Designing a minibinder for the universal stress protein UspA

Oily side chains favor burial, while charged ones need water or a polar partner. A binder must reconcile both demands at this site, where helices and loops place leucines and phenylalanines beside glutamates and lysines. The target is the putative universal stress protein UspA from Nonlabens ulvanivorans, and the binder has 87 residues.

Target sequence: MKKILLPTDFSKASINAMEYAVQLFKNEKCTFYVLNTYEPVALYTSTTYGNDPGLDLEIGELFKKKSKEQVQKVIDEVSSKYEDEHHHYKVISTFNMLSIEVNQLVKDYNIELIIMGDKWSYWS

Starting binder: SKNYLIKPYQFSPDTIVIYVRIDENISEKEKKEAIEEAKENVRIKEFSSVILVVKSKKQEKFAEELIKEVEKEAKKFGKELEVELKN

Here is the predicted structure of the unmutated complex.
Amino acid sequence: MKKILLPTDFSKASINAMEYAVQLFKNEKCTFYVLNTYEPVALYTSTTYGNDPGLDLEIGELFKKKSKEQVQKVIDEVSSKYEDEHHHYKVISTFNMLSIEVNQLVKDYNIELIIMGDKWSYWS
Amino acid sequence: SKNYLIKPYQFSPDTIVIYVRIDENISEKEKKEAIEEAKENVRIKEFSSVILVVKSKKQEKFAEELIKEVEKEAKKFGKELEVELKN
């Protein structure tokens, strides 16, 4: 059983990397850990988000829900396009920095390979 | 002391979350302002996809109106749109 980590920010590049990984391991028994890390940041203020703990909690819950939904949606789309009975998918949605979460997951799941897109970008 | 709140958050490189809270006592002037502010956030060029989240207190008719106006704006500018109405 190969254990493959697939970080995604839902960009075309990350989805292409996921499709590449799924095709590369065709007919191989694999678990794909599809990871999205999120950090909610308001676009128009540096401090208003941090000054309202009730809103902060609500936004955190919203982002976690949307992250899980979008990861599952990407899995459903890729898995239906590249059906393989040997492939298993795990959703990981975490409030964290990507590099920190990747290091932890490699240790916790004995990840053999990380396949990711060319870049990650955020509007600022 | 506004009776509404609109806050945009970056969800992903392509996707903006527009959070809207509508308070019970929102005025007709504030309703017009809220719609325009929501539309301005839809127009942000960096995002091809929009997640609109609307939470209202006893303002369900206005919440539906705001959603329809955002849908028109998203269609006008070729944006993908997902809407979530919370009770």

All structures and changes in binding here are computed predictions, with no measurement to confirm them. Each trial modifies the working design, the best binder so far, and residues belong to the binder unless assigned to the target.

Trial 1. Q: What does changing tyrosine 19 to isoleucine, on the second strand, do? A: Predicted affinity decreases. Tyr19 lies against the target's Leu55, Glu58 and Ile59 and hydrogen-bonds to that glutamate. Isoleucine keeps only the Ile59 contact, probably because it is shorter and has no hydroxyl.

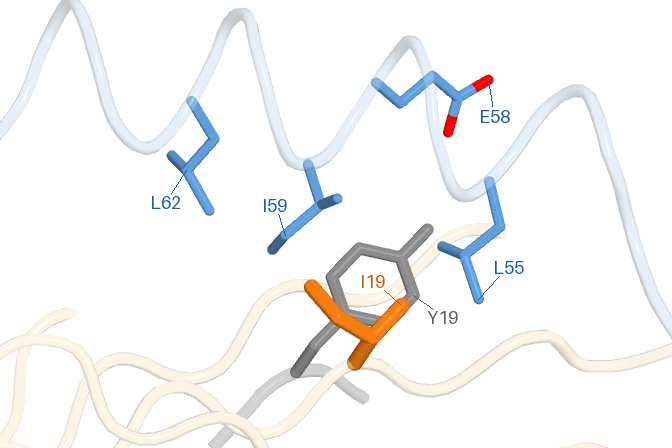
Tyrosine 19 to isoleucine near target Leu55, Glu58, Ile59 and Leu62, with the old side chain gray, the new one orange and target residues blue. Dashes in these pictures mark polar contacts in a single prediction; a bond that most other predictions lack is treated as absent in the text.

Trial 2. Q: How does phenylalanine 11 to methionine fare on the first strand? A: It is far inferior by the score. The ring contacts target Phe10, Phe63, Lys66, Ser67 and Gln70, whereas methionine reaches only Phe63 and Lys66. A flexible chain seems a poor replacement for a broad ring, even though Gln10 gains a backbone hydrogen bond to target Val41.

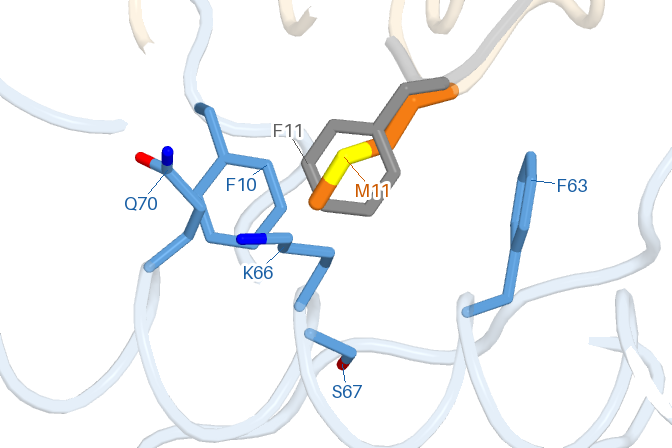
Phenylalanine 11 to methionine, with target Phe10, Phe63 and Lys66.

Trial 3. Q: What about phenylalanine 11 to lysine? A: Predicted affinity decreases sharply, and no reliable binding arrangement emerges. A positive charge is probably costly between the target's phenylalanines and beside its Lys66.

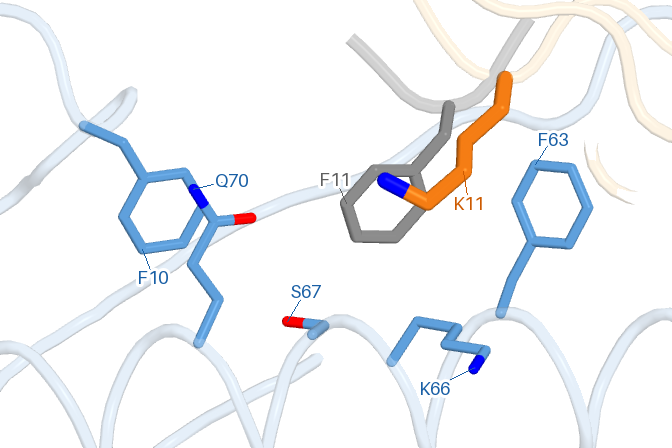
Phenylalanine 11 to lysine, with target Phe10, Phe63 and Lys66.

Trial 4. Q: What follows from tyrosine 19 to leucine with glutamate 46 to methionine? A: The pair is computed to be unfavorable. Leu19 contacts target Leu55 and Ile59 but loses Glu58, while loop residue 46 gives up its packing and hydrogen bond with target Trp123. Either loss could outweigh a new hydrogen bond from Glu37 to target Ser46.

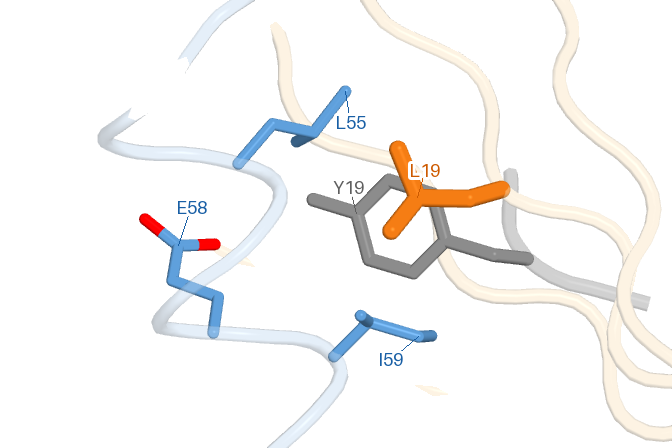
Tyrosine 19 to leucine, with target Leu55, Glu58 and Ile59.

Trial 5. Q: How do tyrosine 9 to glutamate and phenylalanine 11 to histidine perform together? A: They are computed to be strongly unfavorable, and the binder cannot be placed with confidence. Tyr9 normally covers target Pro40, Val41, Ala42, Ile59 and Phe63. That nonpolar patch presumably suits a carboxylate poorly, though the more polar ring at 11 may also contribute.

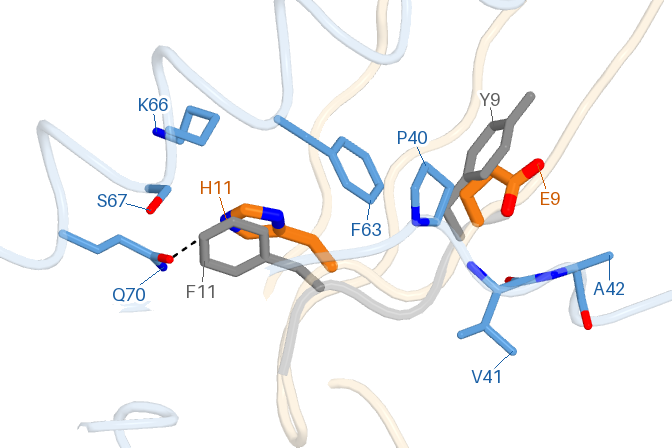
Tyrosine 9 to glutamate and phenylalanine 11 to histidine, with target Pro40, Val41, Phe63 and Lys66.

Trial 6. Q: What comes of proline 8 to histidine with lysine 55 to proline? A: The variant is inferior by the score. On the first strand, His8 trades packing and a backbone hydrogen bond with target Leu43 for similar contacts with target Tyr44. Ile16 and Phe47 also leave that leucine. On the third strand, Pro55 loses the salt bridge to target Glu58, which Lys86 takes over. Either substitution could be responsible.

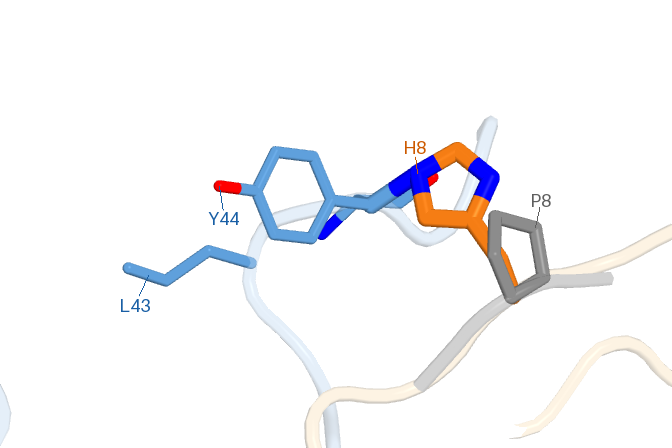
Proline 8 to histidine, with target Leu43 and Tyr44.

Trial 7. Q: What is the effect of aspartate 14 to proline, in a loop? A: Predicted affinity decreases greatly. Neither residue makes a lasting target contact, but Pro13 loses target Asp9 and Tyr19 stops packing against target Glu58. Proline's restricted backbone may distort the turn between the first two strands.

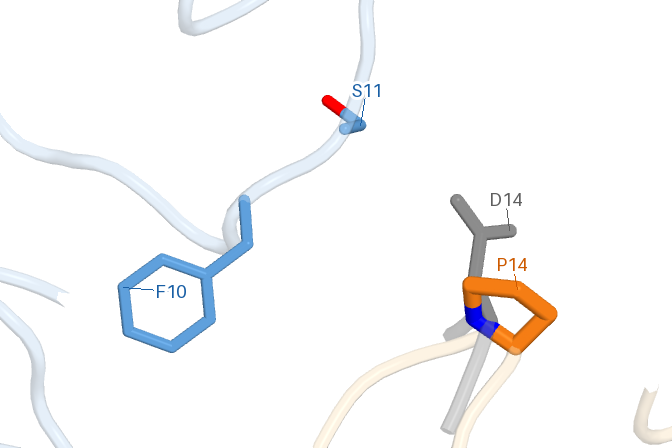
Aspartate 14 to proline, with target Phe10 and Ser11.

Trial 8. Q: How does serine 12 to isoleucine, on the first strand, compare? A: It is computed to be unfavorable. Serine only grazes target Asp9 and Phe10. Isoleucine settles against that phenylalanine, but Phe11 loses it and Pro13 loses the aspartate, suggesting that the added bulk displaces its neighbors.

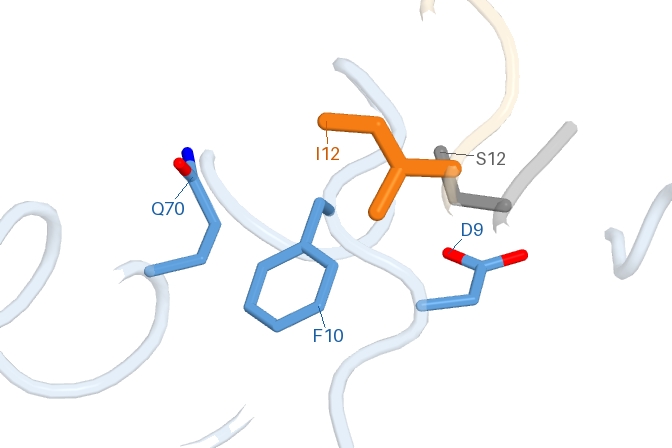
Serine 12 to isoleucine, with target Asp9, Phe10 and Gln70.

Trial 9. Q: What happens with lysine 7 to leucine plus phenylalanine 11 to aspartate? A: The result is much inferior by the score, with no dependable model of the complex. Lys7 only brushes target Leu55, so replacing the well-packed ring with a charge is the likelier cause, although this pair does not isolate it.

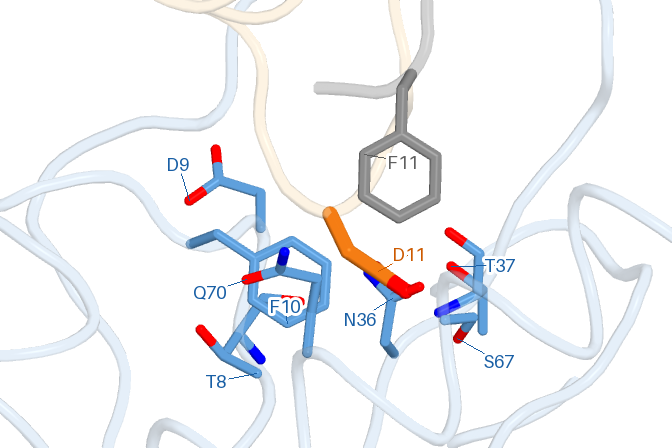
Phenylalanine 11 to aspartate, with the variant overlaid on the earlier pose near target Asp9, Phe10, Ser67 and Gln70.

Trial 10. Q: And serine 12 to tyrosine? A: This is computed to be highly unfavorable. Tyr12 gains target Phe10, but Phe11 loses both that residue and target Gln70, and Tyr19 no longer packs against target Glu58. As with isoleucine, crowding is a plausible explanation.

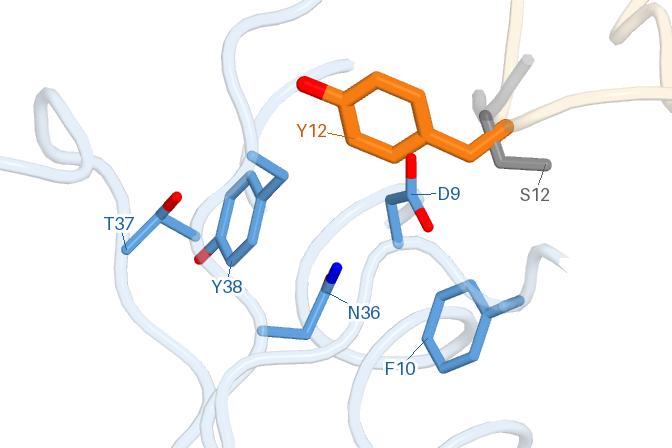
Serine 12 to tyrosine, with target Asp9, Phe10 and Tyr38.

Trial 11. Q: Where do tyrosine 9 to tryptophan and glutamine 10 to methionine lead? A: Predicted affinity decreases. Trp9 keeps the tyrosine's partners and adds target Leu55. Met10 forms a backbone hydrogen bond to target Val41 but loses glutamine's packing against target Tyr122 and Trp123 and its hydrogen bond to the latter. The larger ring is not tested alone, so its own effect remains unknown.

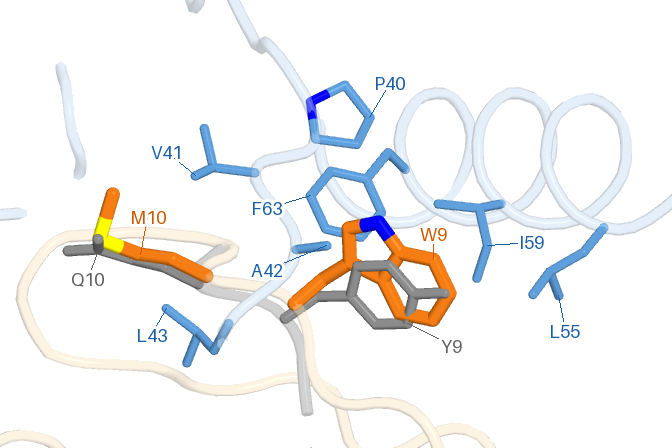
Tyrosine 9 to tryptophan and glutamine 10 to methionine, with target Val41, Leu55, Ile59 and Phe63.

Trial 12. Q: What does tyrosine 9 to leucine do? A: Predicted affinity is essentially unchanged, and Tyr9 stays. Leucine retains target Pro40, Ala42, Ile59 and Phe63, losing Val41, while Lys7 gains target Ile59 and Tyr19 loses it. Nonpolar coverage appears to matter more here than aromaticity.

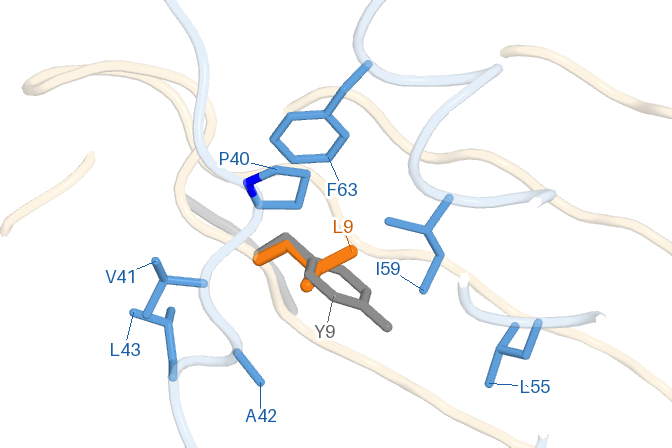
Tyrosine 9 to leucine, with target Pro40, Ala42, Ile59 and Phe63.

Trial 13. Q: How does phenylalanine 11 to tryptophan fare alongside valine 53 to phenylalanine? A: The combination is far inferior by the score. Trp11 reaches target Tyr38 and Pro40 and hydrogen-bonds to target Gln70, but leaves target Phe10. On the third strand, Phe53 contacts target Leu62 just as valine does, and Glu84 loses its salt bridge to target Lys66. Either enlargement might disturb the fit.

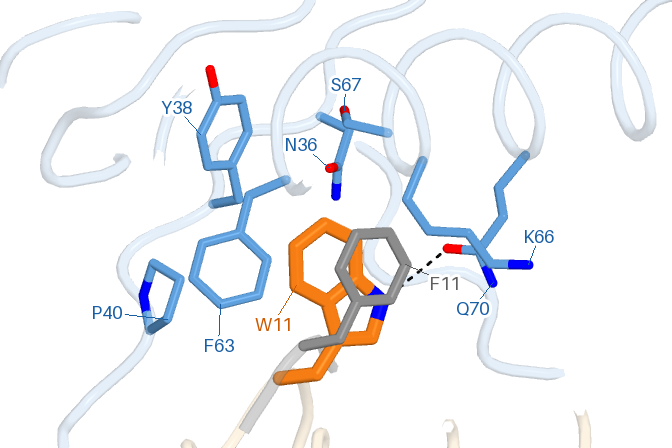
Phenylalanine 11 to tryptophan, with target Tyr38, Pro40, Phe63 and Gln70.

Trial 14. Q: What results from isoleucine 16 to methionine, on the second strand? A: Predicted affinity increases, and Met16 enters the working design. Isoleucine rests against target Leu43, whereas the unbranched methionine makes only marginal contact with it, so the contacts do not explain the gain.

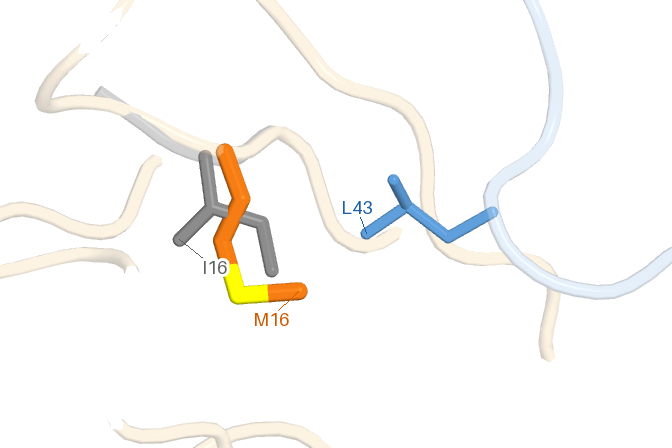
Isoleucine 16 to methionine, with target Leu43.

Trial 15. Q: What about glutamate 82 to serine, on the fourth strand? A: The score is about level, and Glu82 remains. Serine gives up a salt bridge to target Lys66 but also removes a negative charge from beside target Glu69. The two effects may cancel.

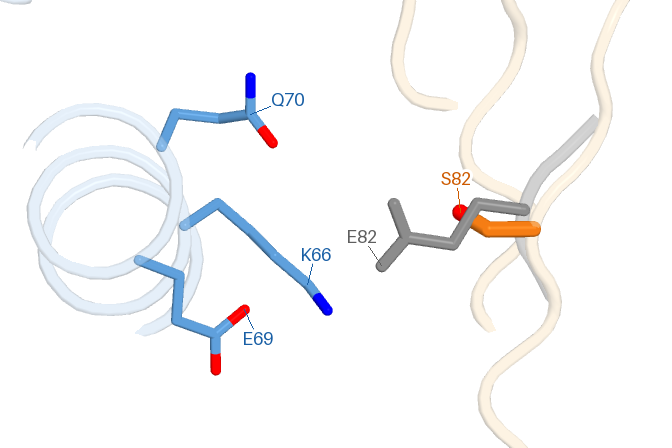
Glutamate 82 to serine, with target Lys66, Glu69 and Gln70.

Trial 16. Q: What do valine 17 to phenylalanine and isoleucine 44 to tyrosine do together? A: The variant is superior by the score, and both substitutions join the working design. On the second strand, Phe17 keeps valine's contact with target Phe63 and adds target Leu62, which Tyr19 now reaches too. In a loop, Tyr44 lies against target Leu43, which isoleucine only skims in the preceding model. Both rings plausibly bury more nonpolar surface, but their contributions cannot be separated.

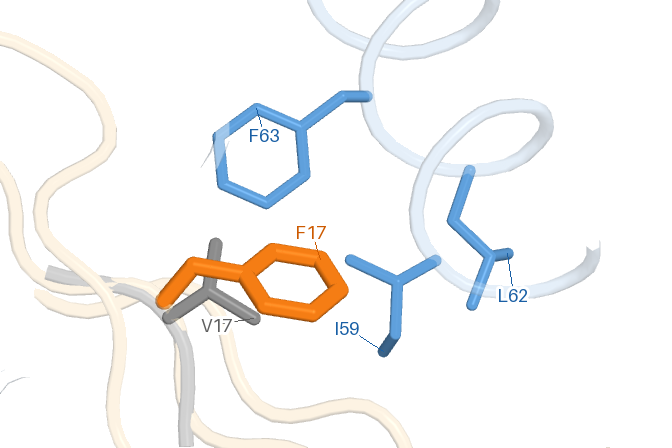
Valine 17 to phenylalanine, with target Ile59, Leu62 and Phe63.

Trial 17. Q: How does proline 13 to glutamate perform with tyrosine 19 to phenylalanine? A: Predicted affinity decreases steeply. The binder shifts, loop residue 13 leaves target Asp9, and Glu84 loses its salt bridge to target Lys66. Phe19 contacts target Tyr49, Ile59 and Phe63, without the hydrogen bond to target Glu58. The missing hydroxyl, the loss of proline's rigidity or repulsion from the aspartate could each contribute.

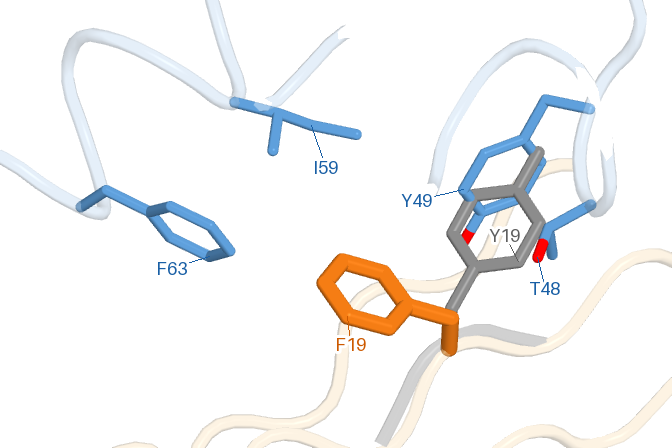
Tyrosine 19 to phenylalanine, with the old binder overlaid on the new pose near target Tyr49, Ile59 and Phe63.

The best design overall comes from trial 16 and carries Met16, Phe17 and Tyr44. It is superior to the start by the score, and its interface is predicted with confidence.

Final binder: SKNYLIKPYQFSPDTMFIYVRIDENISEKEKKEAIEEAKENVRYKEFSSVILVVKSKKQEKFAEELIKEVEKEAKKFGKELEVELKN

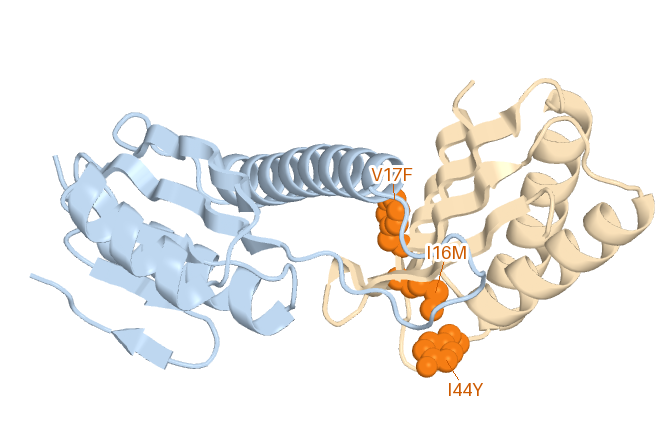
The final complex, with the target pale blue, the binder pale orange and the side chains that differ from the start shown as orange spheres.

The predictions favor a nonpolar center with polar partners around it. Phe11 appears central, spanning the target's Phe10 and Phe63, and every variant replacing it fares far worse. Position 9 suits tyrosine or leucine against the target's Pro40 loop and Ile59. Position 19 favors tyrosine, which both packs against the target helix and hydrogen-bonds to its Glu58. Methionine is preferred at 16, and the pairing of Phe17 and Tyr44 extends coverage of target Leu62 and Leu43.

At the edges, the model retains Pro8's backbone hydrogen bond to target Leu43 and salt bridges from Lys55 to target Glu58 and from Glu84 to target Lys65 and Lys66, while Glu82 seems dispensable. The predictions argue against charge at 11 and probably at 9, bulk at 12 and proline at 14, and against new contacts that displace established ones.